The target is a BACON domain-containing protein from Parabacteroides, possibly a single domain of it: MKKLHIFLIVLPLLLSPACHKVDYTTVGSFKFEKEVINLDSRQQEVEVKANRDHWQMAVGDENGNRVEGDTINMKWYTLIKKDKGASLLIKVSSNNGEERSFAIGFRSSDLYIGMIVNQKGIE

The starting design is a 63-residue minibinder: QSLLKEALKKKLKKQMKKAAKLFFSDDDDDDDDDEKTKKAVRAFESLAEAMKELEKIEEEEKQ

Backbone model:
Amino acid sequence: MKKLHIFLIVLPLLLSPACHKVDYTTVGSFKFEKEVINLDSRQQEVEVKANRDHWQMAVGDENGNRVEGDTINMKWYTLIKKDKGASLLIKVSSNNGEERSFAIGFRSSDLYIGMIVNQKGIE
Amino acid sequence: QSLLKEALKKKLKKQMKKAAKLFFSDDDDDDDDDEKTKKAVRAFESLAEAMKELEKIEEEEKQ
């Protein structure tokens, strides 16, 4: 089966070029080694390095409240700022259900990036 | 269609940056922060699915 639902999501994004000329390479850079993390269903830990050591992170909880800090403990994942901020440690529990994911917002001064962590299920 | 996939990944990453700004909105108004966070989470969930599918397609093409 083709990836038809990707086209449905993608097409509006391609037609909305609101900030097509933002030059984020001259403002300085803020990034992690990977911004999309794909994990299998096992309990595991992944460490991802950042190109800065001064940044903040936040996630949303199940009620839509912002949760931030240098250590964030959620229902099935834990985020820990490591090496004085040089890296992020992502811990996930075993997933005995369907695929699940969460998103992390990062801020360093006036620079923002997002990260998405996907974990496979067994179903 | 590799050029289209790269352009799409770029746009999705840009949308992720916009969603991240919503998490750190330090506006002077104190109302409706829950709604901003909920909007950001919903945006990330849609973007997560799209990015996951693109990375699977890329991985299959590299093999």
């Amino acid at each position: 089966m083709k990836k038809l639902h990707i086209f449905l999501i993608v097409l509006p994004l391609l037609l909305s070029p609101a900030c097509h000329k933002v030059d984020y390479t001259t403002v300085g850079s803020f990034k992690f080694e990977k911004e999309v993390i794909n994990l299998d269903s096992r309990q595991q830990e992944v460490e991802v390095k950042a190109n800065r050591d001064h940044w903040q992170m936040a996630v949303g909880d199940e009620n839509g409240n912002r949760v931030e800090g240098d250590t964030i403990n959620m229902k099935w994942y834990t985020l820990i700022k490591k090496d004085k901020g040089a890296s992020l440690l992502i811990k996930v529990s075993s997933n005995n259900g369907e695929e699940r994911s969460f998103a992390i917002g990062f801020r360093s001064s006036d620079l923002y990036i997002g990260m998405i962590v996907n974990q496979k299920g067994i179903e | 269609q590799s050029l289209l996939k790269e352009a799409l990944k770029k746009k999705l990453k840009k949308q992720m940056k916009k969603a991240a700004k919503l998490f750190f909105s330090d506006d002077d108004d104190d109302d409706d922060d829950d709604e901003k966070t909920k909007k950001a989470v919903r945006a990330f969930e849609s973007l997560a699915e799209a990015m996951k599918e693109l990375e699977k397609i890329e991985e299959e093409e590299k093999q």

The site lies mostly on the target's β-strands, around Val36, Gln56 to Arg66 and Ser101 to Ile116. The binder meets it with two helices joined by an acidic loop. Every structure and outcome here is computed, and none comes from a binding measurement. Each variant swaps binder residues in the current lead, at first the starting design.

What happens with Lys11 to Ala, Ala20 to Arg, Phe24 to Leu and Lys56 to Tyr?

Prediction: The variant strongly underperforms in silico, and its placement is uncertain. Binder Ala20 lies against target Ile113, where arginine may not fit. Leucine probably cannot replace the Phe24 ring, which rests on target Gln56 to Ala58, Gly105 to Arg107 and Tyr112. Positions 11 and 56 have no lasting contact to lose.

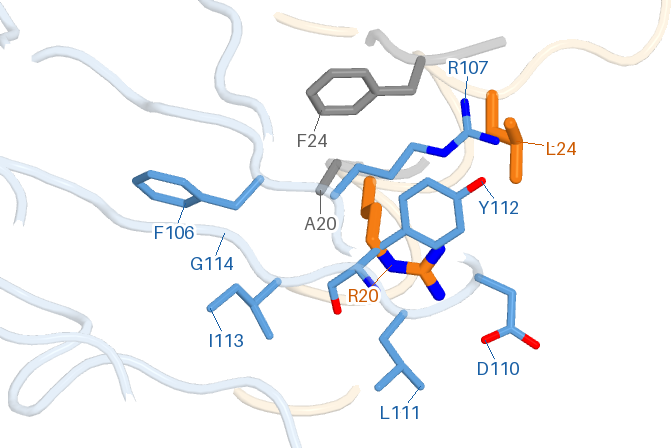
Phe24 to Leu and Ala20 to Arg, overlaid on the earlier pose near target Phe106, Tyr112 and Ile113, with old side chains gray, new ones orange and target residues blue. Here and below, any dashes link polar atoms that lie close in one sampled model; the discussion ignores those that don't recur across predictions.

How do Asp33 to Glu, Val41 to Ile and Glu55 to Gln fare?

Prediction: Together they are expected to help, and the variant becomes the current lead. The longer Glu33 reaches a salt bridge with target Arg66, despite nearby Glu68. Ile41 settles on target Gly60 and Gly64, where valine only grazed Gly60. Gln55 keeps the hydrogen bond to target Asn38 but leaves Val36.

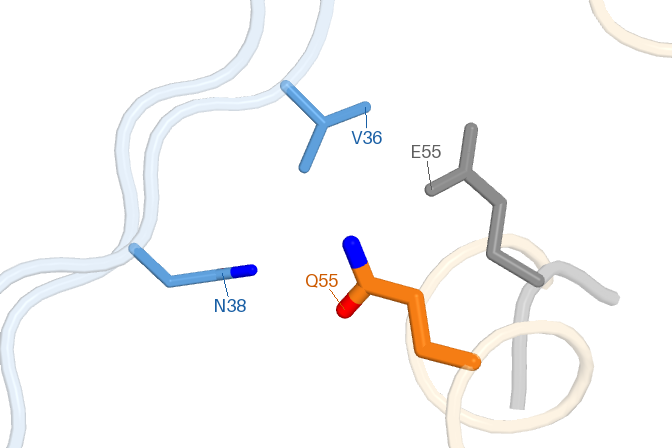
Glu55 to Gln beside target Val36 and Asn38.

What about Lys17 to Arg with Glu33 to Arg?

Prediction: Computed binding is essentially unchanged, so the lead stays. Either residue at 17 lies on target Tyr112. Arg33 turns the salt bridge with target Arg66 into a like-charge pairing, which suggests that the bridge matters little.

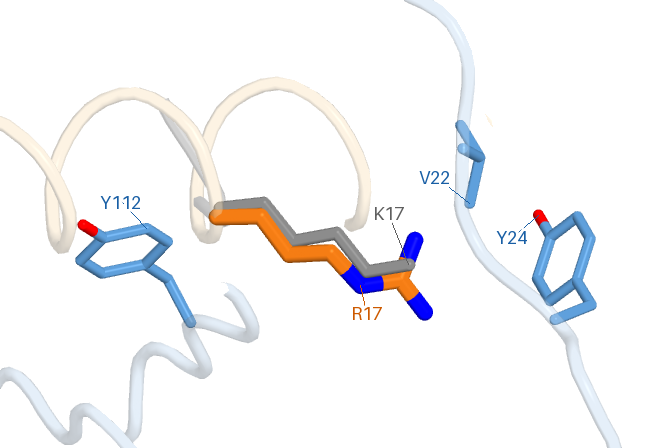
Lys17 to Arg near target Tyr24 and Tyr112, with the old binder overlaid on the new pose.

What follows from Lys13 to Met and Ala48 to Ile?

Prediction: The pair is predicted to stabilize the complex and is carried forward. Ala48 contacted only target Ile116, while isoleucine also covers Ser101 and Phe102, plausibly filling spare room. Met13 gives up the salt bridge to target Glu35 but still leans on it.

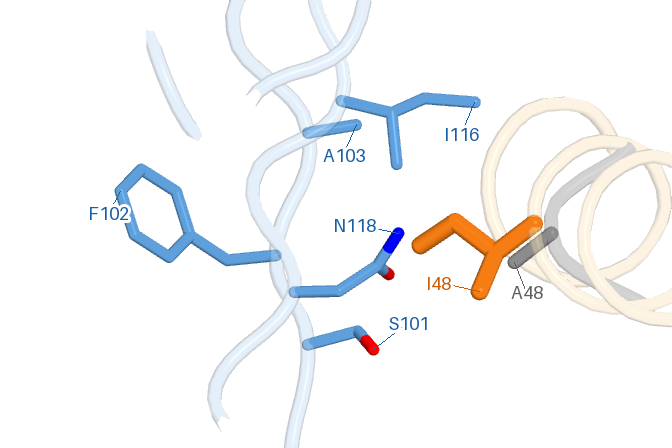
Ala48 to Ile by target Ser101, Phe102 and Ile116, with the old binder overlaid on the new pose.

How does the complex respond to Ala20 to Ser and Phe23 to Leu?

Prediction: This is a better predicted binder and takes over as lead. Serine stays small and adds hydrogen bonds to the backbone of target Phe106 and Ile113. Leu23 preserves the ring's contacts with target Ala58, Val59 and Arg66, including a backbone hydrogen bond to Arg66. Neither swap can be credited alone.

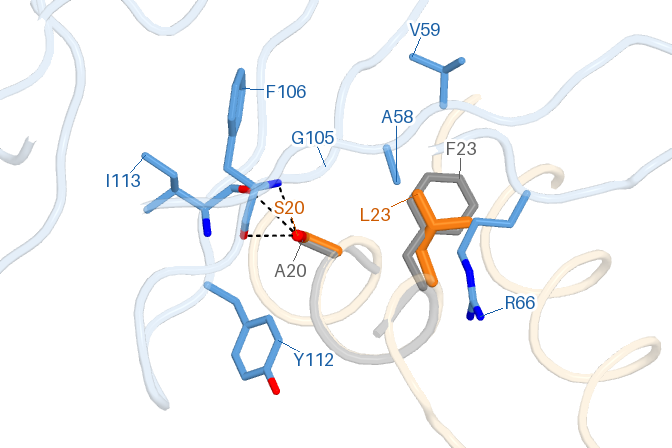
Ala20 to Ser and Phe23 to Leu among target Ala58, Arg66, Phe106 and Ile113.

What do Met13 to Phe, Ser20 to Pro, Asp34 to Glu and Phe44 to Met do?

Prediction: The set is expected to hurt and is dropped. Proline lacks serine's hydroxyl and may distort the first helix, where Met16 slips off target Met115 and Ile116. Phe13 leaves target Glu35. Met44 adds target Ile104 to its Ala103 contact, and position 34 stays out of the interface.

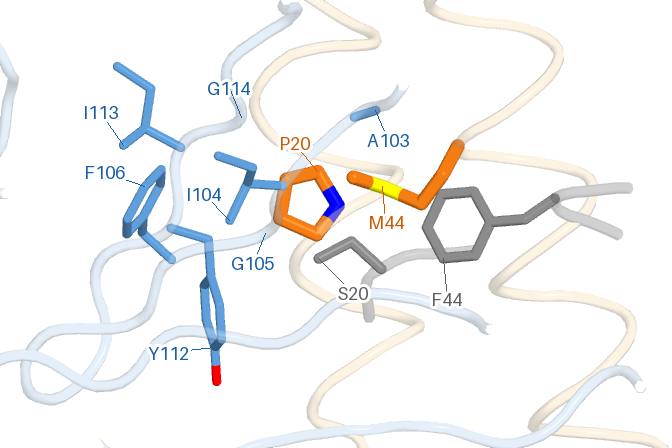
Ser20 to Pro and Phe44 to Met near target Ala103, Gly105 and Ile113.

What comes of Leu12 to Ile, Lys17 to Arg, Thr37 to Ala and Lys52 to Arg?

Prediction: The variant outperforms the current lead in silico and replaces it. Arg52 keeps lysine's hydrogen bond to target Ser101 and adds a salt bridge with Glu99. Ala37 withdraws from target Asn65 and Arg66, while binder Ile41 gains Asn65 and Asp26 pairs with target Arg107. Ile12 just brushes target Ile116, and position 17 keeps its partners. The gain may be shared.

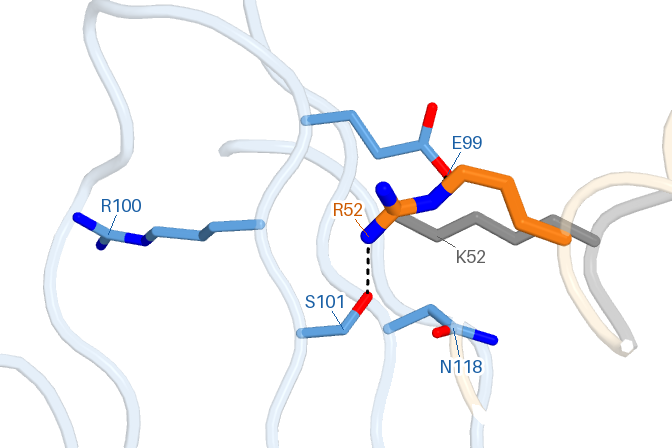
Lys52 to Arg beside target Glu99 and Ser101.

Where do Met13 to His and Leu23 to Lys take the design?

Prediction: They are predicted to destabilize the complex severely, leaving no reliable pose, and are discarded. Lysine would put a positive charge where leucine sits against target Ala58 and the positive Arg66, a likely mismatch. Losing methionine beside target Glu35 may contribute.

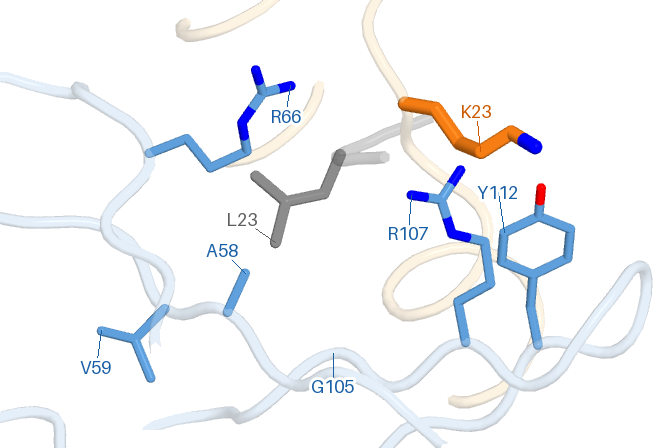
Leu23 to Lys, overlaid on the earlier pose near target Ala58 and Arg66.

What is the effect of Ser20 to Leu with Asp26 to Tyr?

Prediction: The result is a much poorer predicted binder, and the lead stands. Leu20 reaches target Tyr112 and Ile113 but cannot make serine's hydrogen bonds. The binder shifts, perhaps pushed by the added bulk, and its Met13 and Met16 lose contacts. Tyr26 also forfeits the salt bridge to target Arg107.

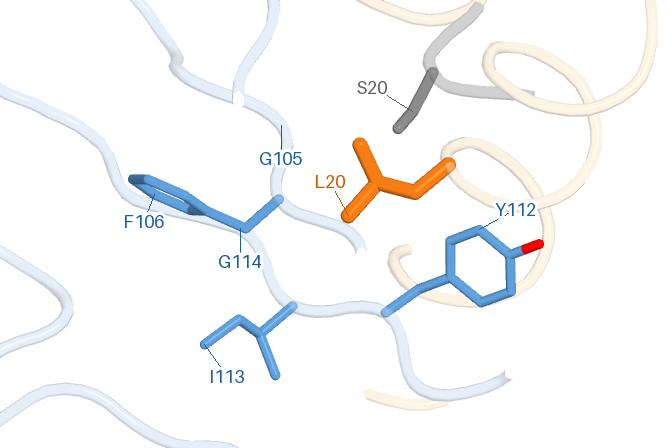
Ser20 to Leu against target Gly105, Tyr112 and Ile113.

How about Met16 to Ala and Ser20 to Thr?

Prediction: This pair underperforms in silico and is set aside. Met16 spans target Gly114 to Ile116, whereas alanine hardly reaches Gly114. Thr20 touches more of the target but keeps only the hydrogen bond to Ile113. Binder Ile48 also loses target Ala103 and Ile116.

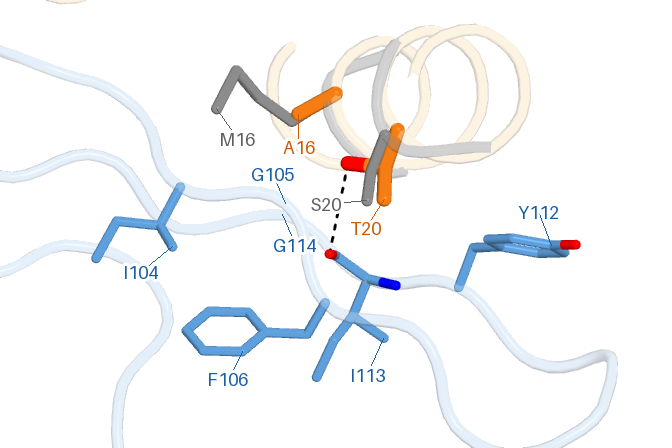
Ser20 to Thr and Met16 to Ala near target Phe106, Ile113 and Gly114, with the old binder overlaid on the new pose.

What changes with Ile48 to Met and Arg52 to Lys?

Prediction: The variant is about level with the lead in silico and is not adopted. Methionine covers the same target patch as isoleucine, Ser101 to Ala103 and Ile116. Lys52 loses the hydrogen bond to target Ser101 but keeps the Glu99 salt bridge, so either positive residue seems to serve.

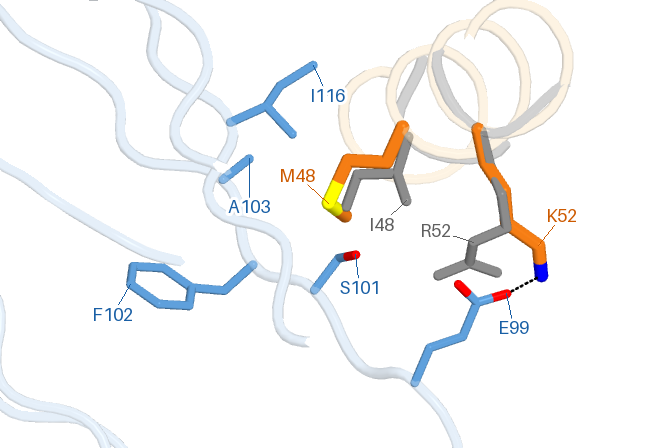
Ile48 to Met and Arg52 to Lys by target Glu99, Ser101 and Ile116, with the old binder overlaid on the new pose.

How do Leu23 to Val and Gln55 to Tyr turn out?

Prediction: They are expected to hurt, so the lead is retained. The shorter valine holds on to target Arg66 but no longer reaches Ala58. Tyr55 lies on target Val36 and Asn38 at the price of glutamine's hydrogen bonds to Asn38 and Asn118. Either loss could be responsible.

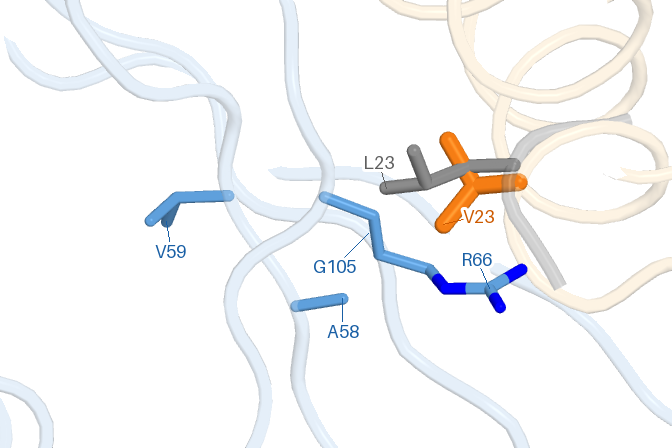
Leu23 to Val near target Ala58, Val59 and Arg66.

What results from Leu3 to Glu, Ala7 to Lys, Arg17 to Lys and Ser20 to Ala?

Prediction: Modelled binding hardly moves, and the lead is unchanged. Positions 3 and 7 are off the interface, and Lys17 rests on target Tyr112 and Ile113 as arginine does. Ala20 stays on target Gly105 without serine's hydrogen bonds, suggesting that small size matters more here than the hydroxyl.

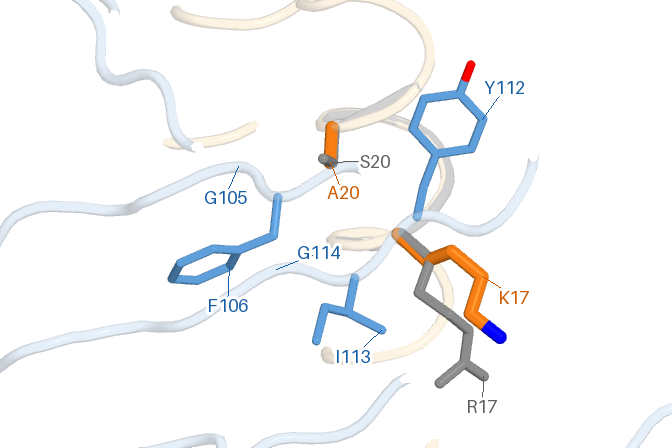
Ser20 to Ala and Arg17 to Lys beside target Gly105, Tyr112 and Ile113.

What do Ile12 to Ala and Leu23 to Asn bring?

Prediction: The variant falls far behind in silico, with no dependable pose, and is dropped. Ile12 only skims target Ile116, so the likelier cause is polar asparagine replacing leucine's nonpolar contact with target Ala58 and Arg66.

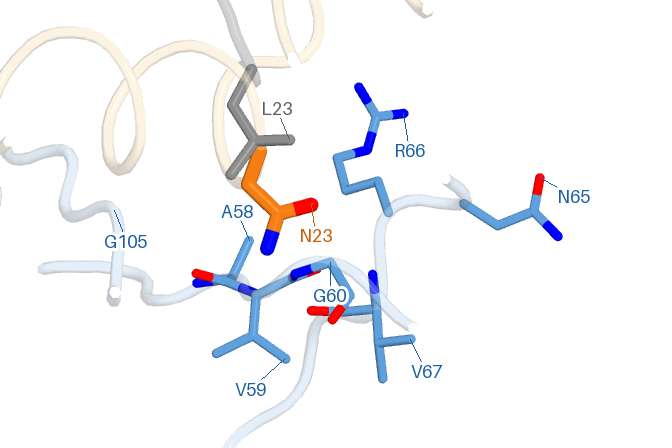
Leu23 to Asn, overlaid on the earlier pose near target Ala58, Val59 and Arg66.

How does Met13 to Gly go with Arg17 to Tyr?

Prediction: The swaps are predicted to destabilize the complex greatly and are not kept. Glycine abandons target Glu35 and may loosen the first helix. Tyr17 keeps target Tyr112 but loses Ile113. Nearby, Met16 leaves target Met115 and Ser20 loses its hydrogen bond to target Phe106.

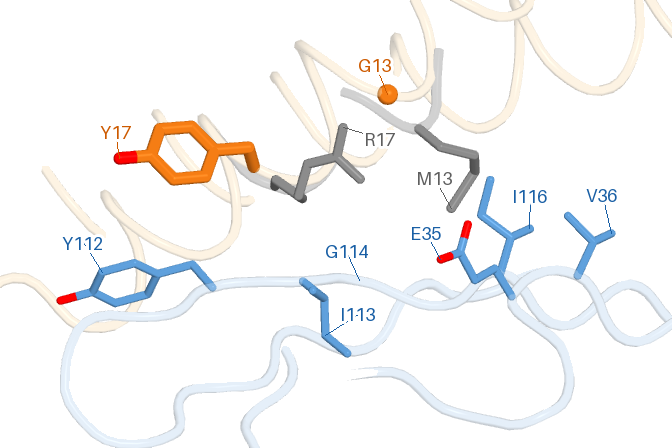
Arg17 to Tyr and Met13 to Gly near target Glu35, Tyr112 and Ile113.

What happens with Met16 to Ala and Ile48 to Ala?

Prediction: This is a poorer predicted binder, so the lead holds. Both original side chains press on target Ile116 and its neighbors, and the alanines make only glancing contact. Binder Met13 and Phe44 gain contacts, apparently too little to compensate.

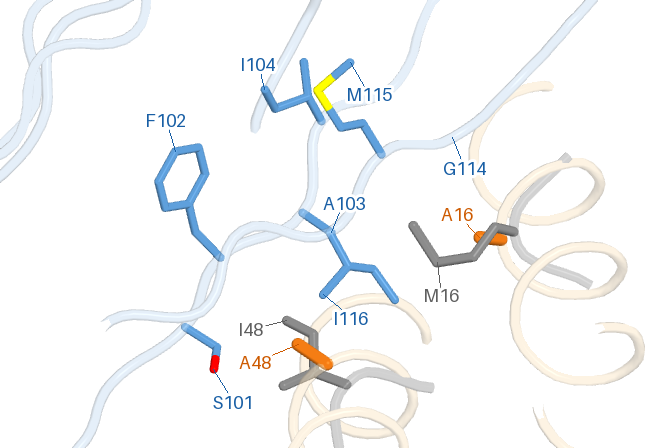
Ile48 to Ala and Met16 to Ala around target Ala103, Gly114 and Ile116.

What about Met16 to Leu, Leu47 to Phe and Met51 to Glu?

Prediction: They are expected to hurt badly and are discarded. Leu16 loses target Met115, and Phe47 stays as marginal as leucine. Glu51 takes over Gln55's hydrogen bond to target Asn118 but places a charge against the nonpolar Val36 and Ile116, which is probably costly.

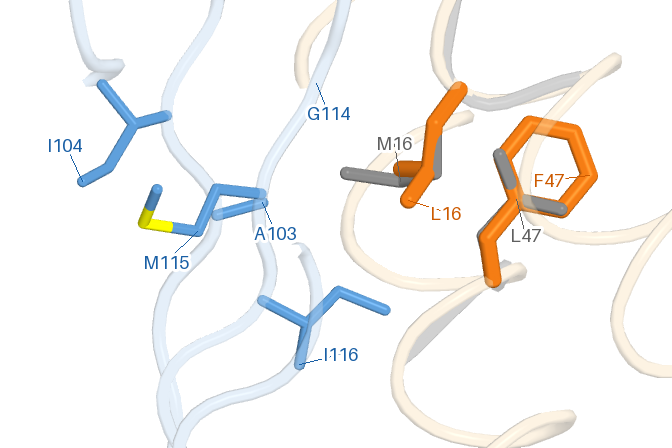
Met16 to Leu and Leu47 to Phe near target Gly114, Met115 and Ile116.

The best design overall is the lead that introduced Ile12, Arg17, Ala37 and Arg52, and it also carries Met13, Ser20, Leu23, Glu33, Ile41, Ile48 and Gln55. It is a far better predicted binder than the start, with a confidently modelled interface: QSLLKEALKKKIMKQMRKASKLLFSDDDDDDDEDEKAKKAIRAFESLIEAMRELQKIEEEEKQ

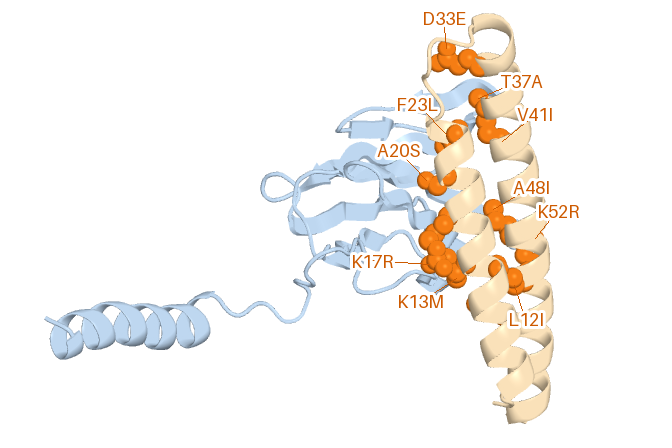
The final complex, with the target pale blue, the binder pale orange and side chains that differ from the start as orange spheres.

The predictions favor nonpolar cover for this target's strands, though grouped swaps leave each position's share uncertain. On the binder's first helix, that means Met16 over target Gly114 to Ile116, leucine or phenylalanine at 23 by Ala58, and the Phe24 ring by Tyr112. Position 20 suits a small serine or alanine against target Gly105, and 17 suits lysine or arginine along Tyr112. On the second helix, the models favor Ile41 over target Gly60 and Gly64, Phe44 on Ala103, and isoleucine or methionine at 48 with Met51 around Ile116.

At the edges, the favored designs pair a positive residue at 52 with target Glu99, Asp26 with Arg107, and Gln55 with Asn38 and Asn118. The predictions argue against bulk or proline at 20, polar or charged residues at 23, a charge at 51, glycine at 13, and trimming 16 or 48 to alanine.